Researcher: A tryptophan flanked by other aromatic rings marks this site on the target, an S-type pyocin domain-containing protein from Pantoea.

The target sequence is: MLSNSYGETNARGKYSGREYNKDKAGGPIQELDWRTASIDREGVDKVKLHTGRFGESSENTVMIDRLEKILTGELQATDTDKRFYTHEVRELERYRSLGVSDGSVPENNYEVWNNTHTATLEYYKLSSDEALLYAPEALNPLE

The starting minibinder, of 63 residues, is: MSIFEAIYEAIEEMDEKQLKRVKRALKVLRRIVYASGGDEDDSQELDLLIFAARMRLNELRKQ

The predicted pose of the binder on its target:
């Protein structure tokens, strides 16, 4: 089990089922609603900043391309687009609360990511099903 | 040592082509485990391996 890479855990996400440290996750969990998301340039730039810190991801590239088209009106936002957008913005906020500089990768990056990612899923009462955050074309990029 | 721990350690030795292949395979496995109603701890460990492969790819591409 790779649990030592996550650091010490002291909680399990009610909706995600993931083990994490609730005291090192960048603050208390709030109740937020992804359905009210307003996708704008500032938020999309935050998504790009946060996802970019982790390096290339074909899944994130597809979702970011979708967000750009939503900004220009070429595409209507789906529920999945709104969940991805809000998740990445809120996860960035948790990184900032933990004192991680924008765009940087912290030394304990697996721990920070696990704690913030899990807490952000709990914000929105989401399971760890990747289809909640990624459109089908992002999950099958070869098509 | 588990298969997951072995993969985690092997990531440091892989080149870019191997990392892309391994990352793809791990994502497929993650989908199968999740779809099969598998242990949430296994899904979380697979997330770590996928993350580690992505981070190593990023390191190699900065060289």
């Amino acid at each position: 089990m790779l649990s030592n890479s996550y650091g010490e855990t002291n909680a399990r996400g009610k909706y995600s089922g993931r083990e994490y440290n609730k005291d090192k996750a960048g603050g208390p969990i709030q109740e937020l609603d992804w359905r009210t998301a307003s996708i704008d340039r500032e938020g999309v730039d935050k998504v790009k900043l946060h996802t970019g810190r982790f390096g290339e991801s074909s899944e994130n590239t597809v979702m970011i391309d979708r967000l750009e088209k939503i900004l220009t009106g070429e595409l209507q936002a789906t529920d999945t687009d709104k969940r991805f957008y809000t998740h990445e913005v809120r996860e960035l906020e948790r990184y900032r609360s933990l004192g991680v500089s924008d765009g940087s990768v912290p030394e304990n990056n697996y721990e920070v990511w696990n704690n913030t990612h899990t807490a952000t899923l709990e914000y929105y009462k989401l399971s760890s099903d990747e289809a909640l955050l990624y459109a089908p074309e992002a999950l099958n990029p070869l098509e | 040592m588990s298969i997951f721990e072995a993969i985690y350690e092997a990531i440091e030795e892989m080149d870019e082509k191997q990392l892309k292949r391994v990352k793809r395979a791990l994502k497929v496995l993650r989908r199968i485990v999740y779809a099969s109603g598998g242990d949430e701890d296994d899904s979380q460990e697979l997330d770590l391996l996928i993350f580690a492969a992505r981070m190593r790819l990023n390191e190699l591409r900065k060289q």

How do they meet?

Modeller: Binder helix 3 lies across that tryptophan, the target's Trp113, and its neighbours Phe54 and Tyr110. Helix 2 reaches the target's Glu59 and the stretch around Ser128, while helix 1 meets its N-terminus. All structures and outcomes here come from prediction, with no affinity measured.

Researcher: What does R54T do in binder helix 3?

Modeller: Computed binding goes down. Binder Arg54 rests against the target's Phe54 and Ser57, whereas threonine only grazes Phe54 and Glu56. The short, branched side chain probably lacks the reach to cover this surface. The starting design remains the current lead.

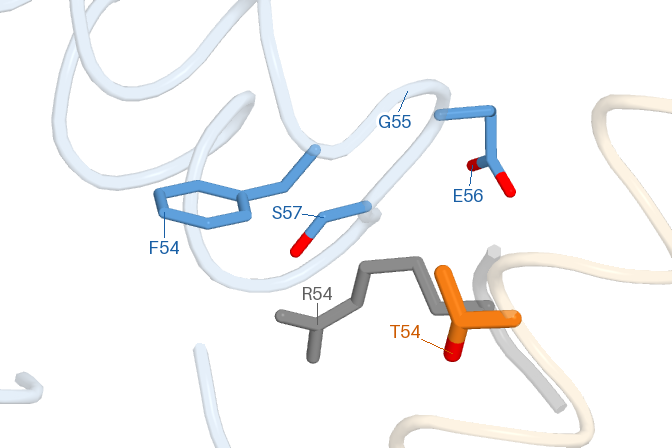
R54T, with the old side chain in gray, the new one in orange, and target Phe54, Gly55, Glu56 and Ser57 in blue. Throughout, dashed lines are the polar contacts of just the one model drawn; a bond that most other predictions lack is treated as absent in the text.

Researcher: And Y8I, in helix 1?

Modeller: Predicted binding is about the same. Binder Tyr8 touches the target's Leu2 and Tyr110, and isoleucine keeps only Tyr110. A smaller hydrophobic group seems adequate here, but the substitution is not kept.

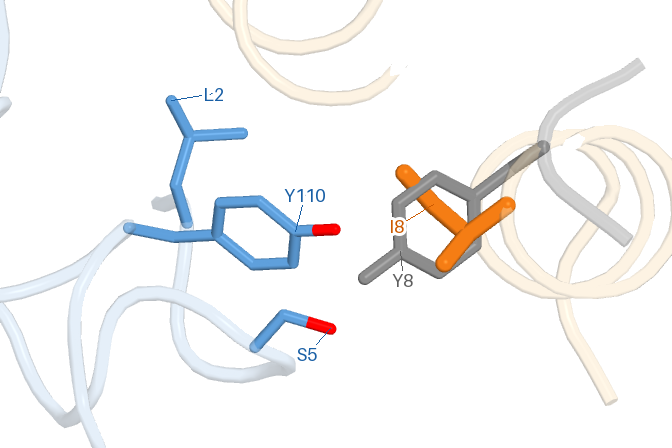
Y8I beside target Leu2, Ser5 and Tyr110.

Researcher: What about F51L, in the middle of helix 3?

Modeller: That design is more likely to bind, by the model. Leucine gives up the ring's contact with target Asn109 but still sits against Phe54, Tyr110 and Trp113. Nearby, binder Leu48 trades target Ser5 for Trp113. A compact aliphatic side chain may fit among these rings more comfortably than another ring does. F51L is carried into the current lead.

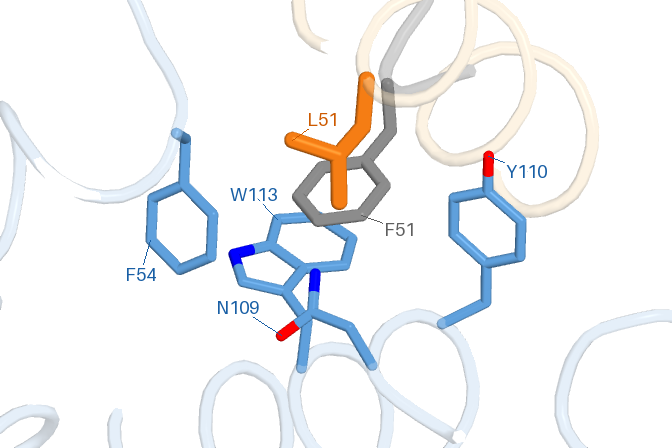
F51L among target Phe54, Asn109, Tyr110 and Trp113.

Researcher: How does L51K/R61E fare, with both substitutions in helix 3?

Modeller: Computed binding falls sharply. Binder Lys51 touches the same aromatic rings as leucine, but brings a charge into a hydrophobic patch. Binder Glu61 replaces a salt bridge to target Glu56 with a like-charge pairing. Burial of charge and repulsion could both contribute, and this step cannot separate them.

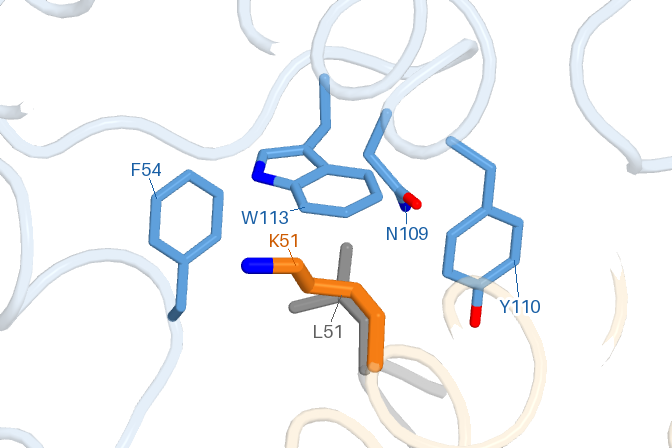
L51K with target Phe54, Asn109, Tyr110 and Trp113.

Researcher: What happens with Y8R/Q44W, in helices 1 and 3?

Modeller: The design is far less likely to bind, by the model. In the current lead, binder Tyr8 hydrogen-bonds to target Ser5, and binder Gln44 lies against target Arg18 while hydrogen-bonding to Asn114 and the Glu19 backbone. The variant cannot be placed reliably, so its contacts are unknown. Tryptophan may be too bulky for that polar site, though the arginine could also matter.

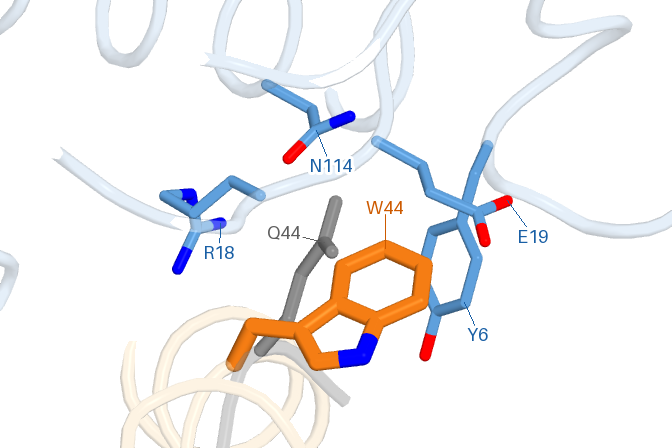
Q44W with target Tyr6, Arg18, Glu19 and Asn114.

Researcher: And R30K, in helix 2?

Modeller: Predicted binding drops. Binder Arg30 hydrogen-bonds to the backbone of target Ser128, despite lying near the positive Arg18. Lysine forms a salt bridge with target Glu130 instead, and binder Tyr34 also loses contact with Ser128. The hold on that loop appears to be worth more than the new charge pair.

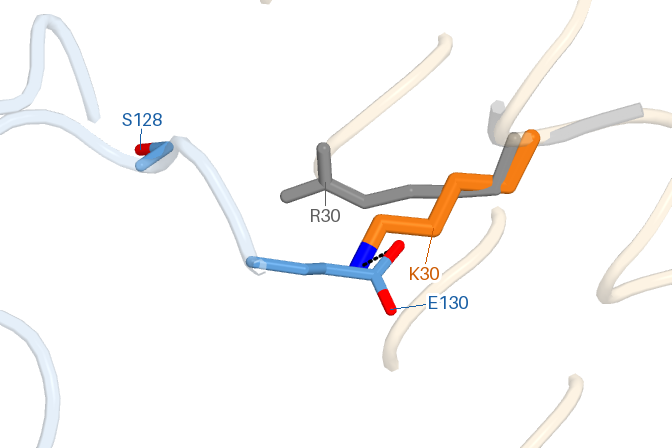
R30K near target Ser128 and Glu130.

Researcher: What does K23R do, earlier in that helix?

Modeller: It leaves computed binding essentially level. Either side chain only brushes target Glu56, and the charge is conserved, so the interface has little to register. The current lead keeps Lys23.

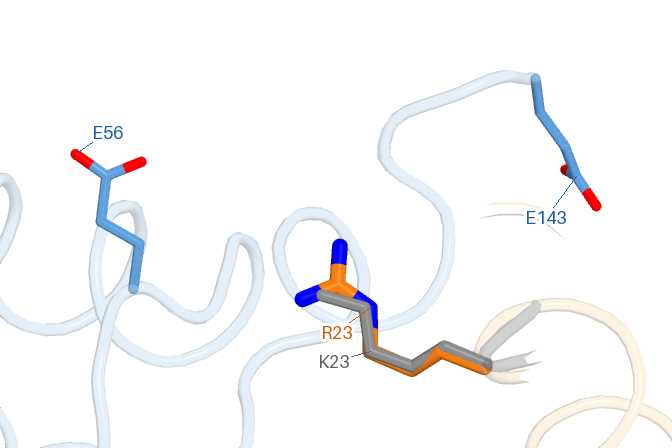
K23R with target Glu56 and Glu143.

Researcher: How about E40P, at the start of helix 3?

Modeller: Computed binding goes down. Binder Glu40 skims the target's Ser16 and Gly17, and proline skims only Gly17, which hardly explains the result. Proline restricts the backbone and might shift the helices. In keeping with that, binder Arg30 leaves the target's Ser128 backbone for Glu130.

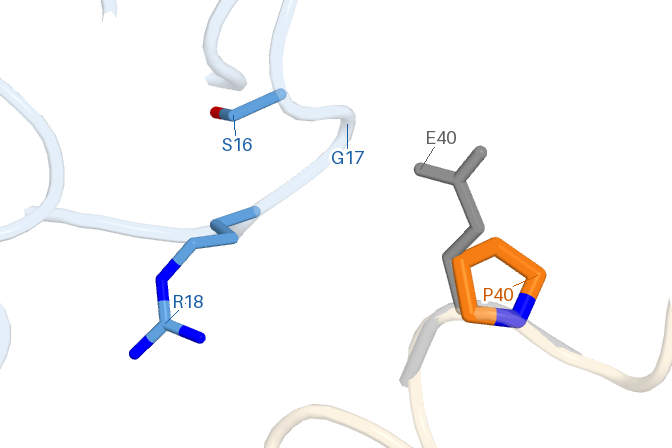
E40P beside target Ser16, Gly17 and Arg18.

Researcher: What comes of L51A?

Modeller: By the model, the design is less likely to bind. Of binder Leu51's partners on the target, alanine retains Tyr110 and loses Phe54 and Trp113. Binder Arg30 again lets go of target Ser128. Taken with the earlier steps, this suggests that position 51 needs an uncharged side chain of intermediate size, and a methyl group leaves the space underfilled.

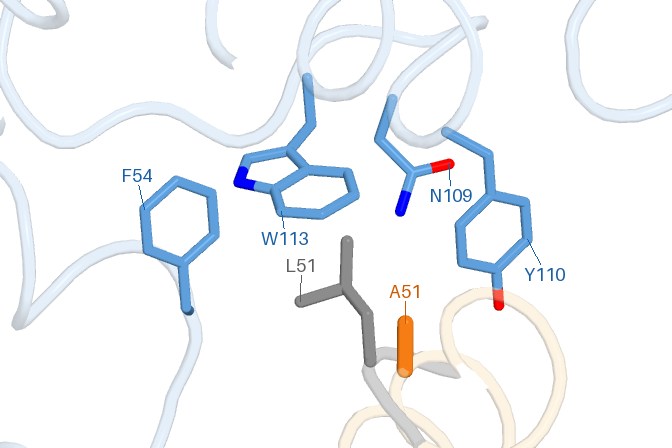
L51A among target Phe54, Asn109, Tyr110 and Trp113.

Researcher: And D47K, one helical turn away?

Modeller: Predicted binding drops steeply. Binder Asp47 forms a salt bridge with target Arg18 and lies against Trp113. With lysine, no trustworthy arrangement of the complex emerges. The likely cause is charge reversal, which would put a positive group beside the arginine in place of its partner.

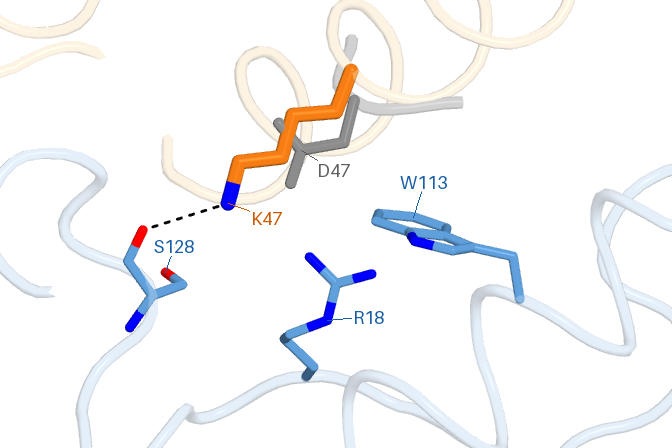
D47K with target Arg18, Trp113 and Ser128.

Researcher: What about R31A/A52L, across helices 2 and 3?

Modeller: Computed binding declines. Binder Arg31 pairs with target Glu130 and hydrogen-bonds to the Leu139 backbone, while alanine makes no lasting contact. Binder Leu52 touches target Tyr110, as Ala52 does. Losing the arginine's polar contacts is a plausible cause, but neither substitution is tested alone.

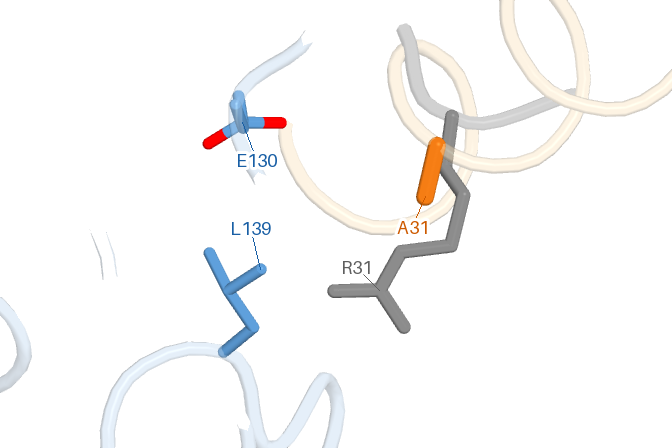
R31A near target Glu130 and Leu139.

Researcher: How does R61L fare, near the binder's C-terminus?

Modeller: It is about as likely to bind, by the model, and is not kept. Leucine loses the salt bridge to target Glu56 and finds no regular partner, while binder Lys23 takes up that bridge. Arg61 therefore looks replaceable, although this does not tell us what the earlier glutamate costs.

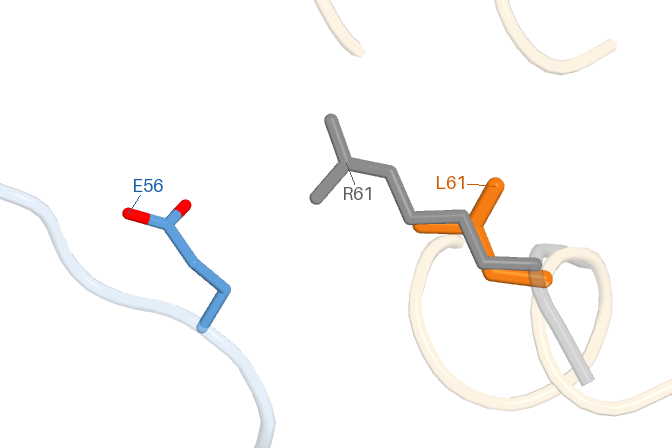
R61L beside target Glu56.

Researcher: And R30I, back in helix 2?

Modeller: Modelled binding goes down. Isoleucine has no persistent contact with the target. It removes the like charge near target Arg18 but also the hydrogen bond to the Ser128 backbone. Binder Tyr34 picks up a bond to that backbone, apparently without making up the loss. Both replacements at position 30 point to the value of arginine's long, hydrogen-donating side chain.

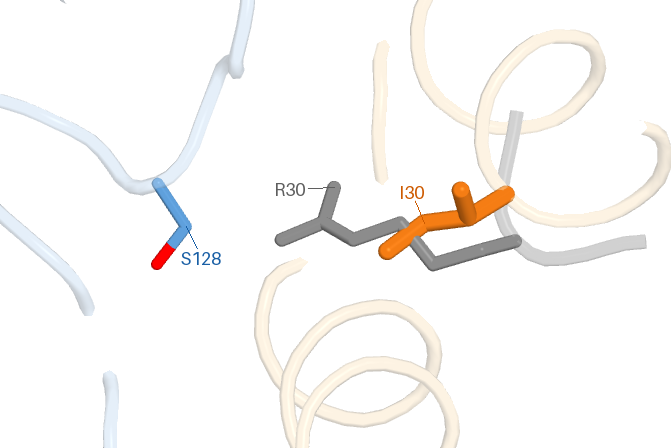
R30I beside target Ser128.

Researcher: What does R31I/E40K do?

Modeller: The pair makes binding less likely, by the model. Binder Ile31 exchanges arginine's polar links to target Glu130 and Leu139 for contact with Pro141, which binder Val28 also reaches. Binder Lys40 only grazes target Gly17, and binder Arg30 switches from target Ser128 to Glu130. The new packing may not repay those losses, but either substitution could be responsible. The current lead still carries only F51L.

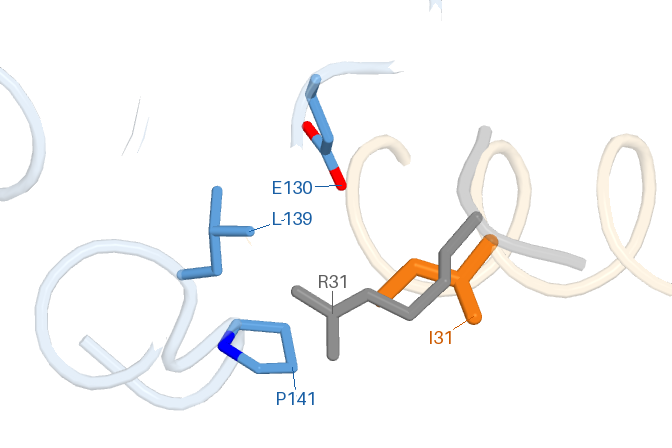
R31I with target Glu130, Leu139 and Pro141.

Researcher: What about R24I/E45N, in helices 2 and 3?

Modeller: Computed binding goes up. Binder Arg24 hydrogen-bonds to the target's Pro141 backbone and touches Leu142. Isoleucine nestles against both residues, and binder Lys27 and Val28 join it on Pro141. At binder position 45, glutamate and asparagine each make only glancing contact around target Tyr6, though the neighbouring Gln44 regains a backbone hydrogen bond to that tyrosine. Hydrophobic cover for the target's C-terminal loop may help, but the credit belongs to the pair. Both join the current lead.

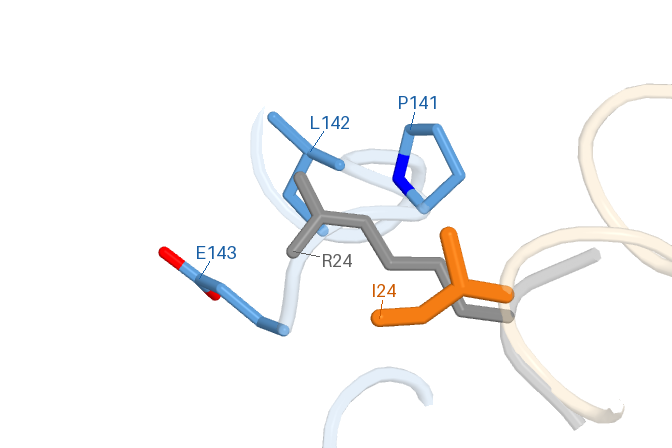
R24I beside target Pro141, Leu142 and Glu143.

Researcher: How does R54Y/M55V turn out, in helix 3?

Modeller: Predicted binding falls. In the current lead, binder Arg54 hydrogen-bonds to the target backbone at Thr51, Phe54, Gly55 and Glu56. Tyrosine sits further along, against Ser57 and bonded to Ser58 and Glu59. Meanwhile, binder Met55's packing against target Phe54, Val105 and Asn109 gives way to faint contacts from valine. Both substitutions loosen the cover around Phe54, which may explain the result.

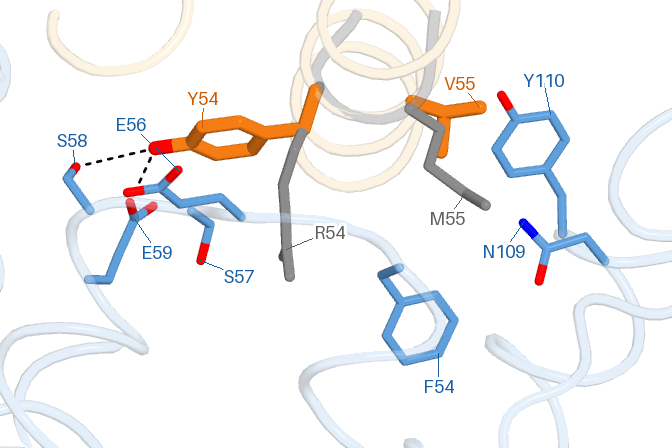
R54Y/M55V with target Phe54, Glu56, Ser57, Ser58, Glu59, Asn109 and Tyr110.

Researcher: And Q44F, earlier in that helix?

Modeller: That design is much less likely to bind, by the model. Phenylalanine keeps the backbone hydrogen bond to target Tyr6 and the contact with Arg18, but its ring cannot reproduce glutamine's bonds to Asn114 and the Glu19 backbone. This isolates binder position 44 and suggests that the site needs a polar amide, which also fits the step containing Q44W.

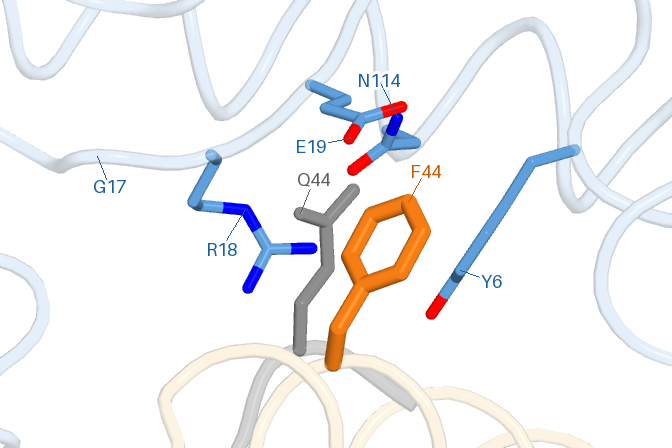
Q44F among target Tyr6, Gly17, Arg18, Glu19 and Asn114.

Researcher: What happens with M55Y?

Modeller: Computed binding holds roughly steady. Tyrosine keeps methionine's contacts with target Phe54, Val105 and Asn109 and adds Tyr110, but binder Arg54 loses its packing against target Glu56 and Ser57. Gains and losses may cancel, and Met55 stays.

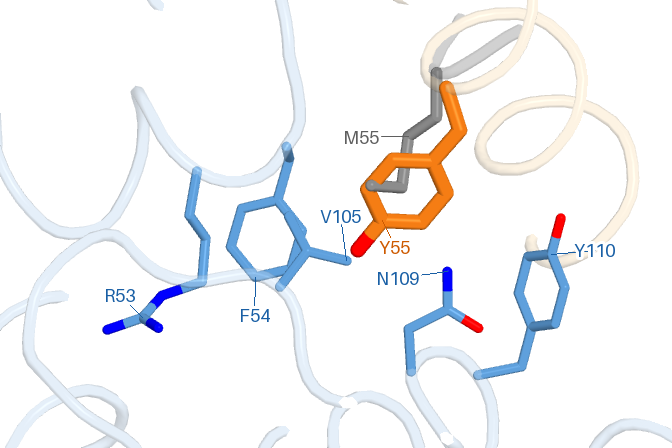
M55Y with target Arg53, Phe54, Val105, Asn109 and Tyr110.

Researcher: What does A52K do, also in helix 3?

Modeller: Computed binding rises. Binder Lys52 lies against target Tyr110, as alanine does, and its long hydrocarbon stem may cover more of the ring while leaving the charge in water. Binder Tyr8 shifts from target Tyr110 to Leu2 and Ser5, and binder Asn45 also reaches Leu2, though binder Arg31 loses its bridge to target Glu130. The contacts single out no cause, and the earlier leucine at position 52 is no clean comparison because it comes with R31A. A52K is kept.

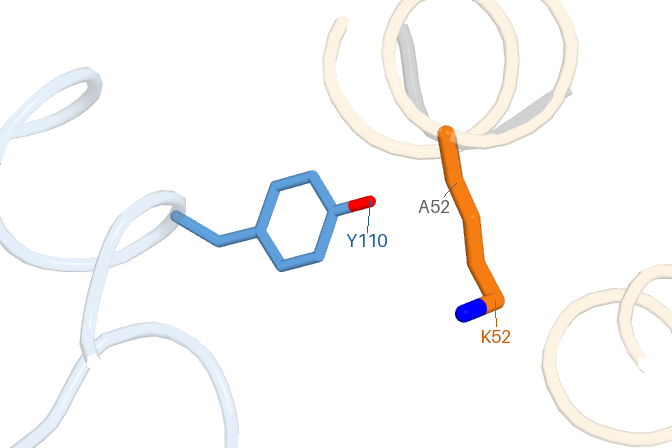
A52K beside target Tyr110.

Researcher: Which design is best overall?

Modeller: The one carrying R24I/E45N/F51L/A52K. By the model, it is far more likely to bind than the start, and its interface is predicted with confidence.

Its sequence is: MSIFEAIYEAIEEMDEKQLKRVKIALKVLRRIVYASGGDEDDSQNLDLLILKARMRLNELRKQ

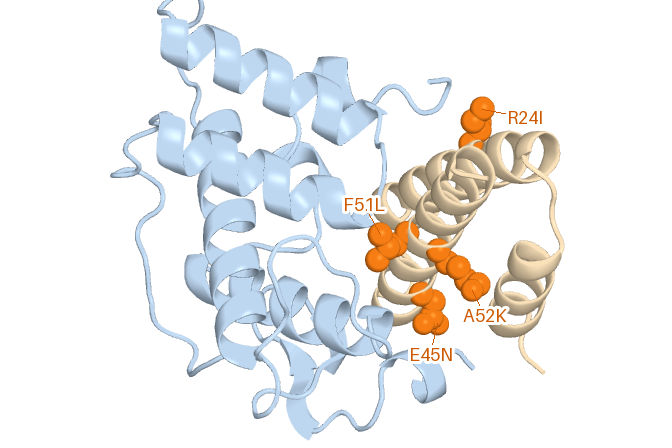
The whole final complex, with the target in pale blue, the binder in pale orange and the R24I/E45N/F51L/A52K side chains as orange spheres.

Researcher: So what does this target want from a binder?

Modeller: The predictions favor a helix that fits hydrophobic side chains against the target's Phe54, Tyr110 and Trp113. Leucine is the best of those tried at binder position 51, methionine or tyrosine serves at 55, and lysine outdoes alanine at 52. Beside that patch they favor specific polar partners: binder Gln44 for target Asn114 and the Glu19 backbone, and binder Asp47 for target Arg18.

They also favor arginines at binder positions 30 and 54, where they donate hydrogen bonds to the target backbone. Keeping binder Arg31 and placing isoleucine at 24, against target Pro141 and Leu142, look useful too, though that evidence comes from paired substitutions. Binder positions 8, 23 and 61 each tolerate the single substitution tried.

The predictions disfavor an aromatic ring at binder position 44, a positive charge at 47, proline at 40, and alanine or probably a charge at 51. Nor is a new salt bridge enough in itself: wherever binder position 30 trades the target's Ser128 backbone for Glu130, computed binding goes down.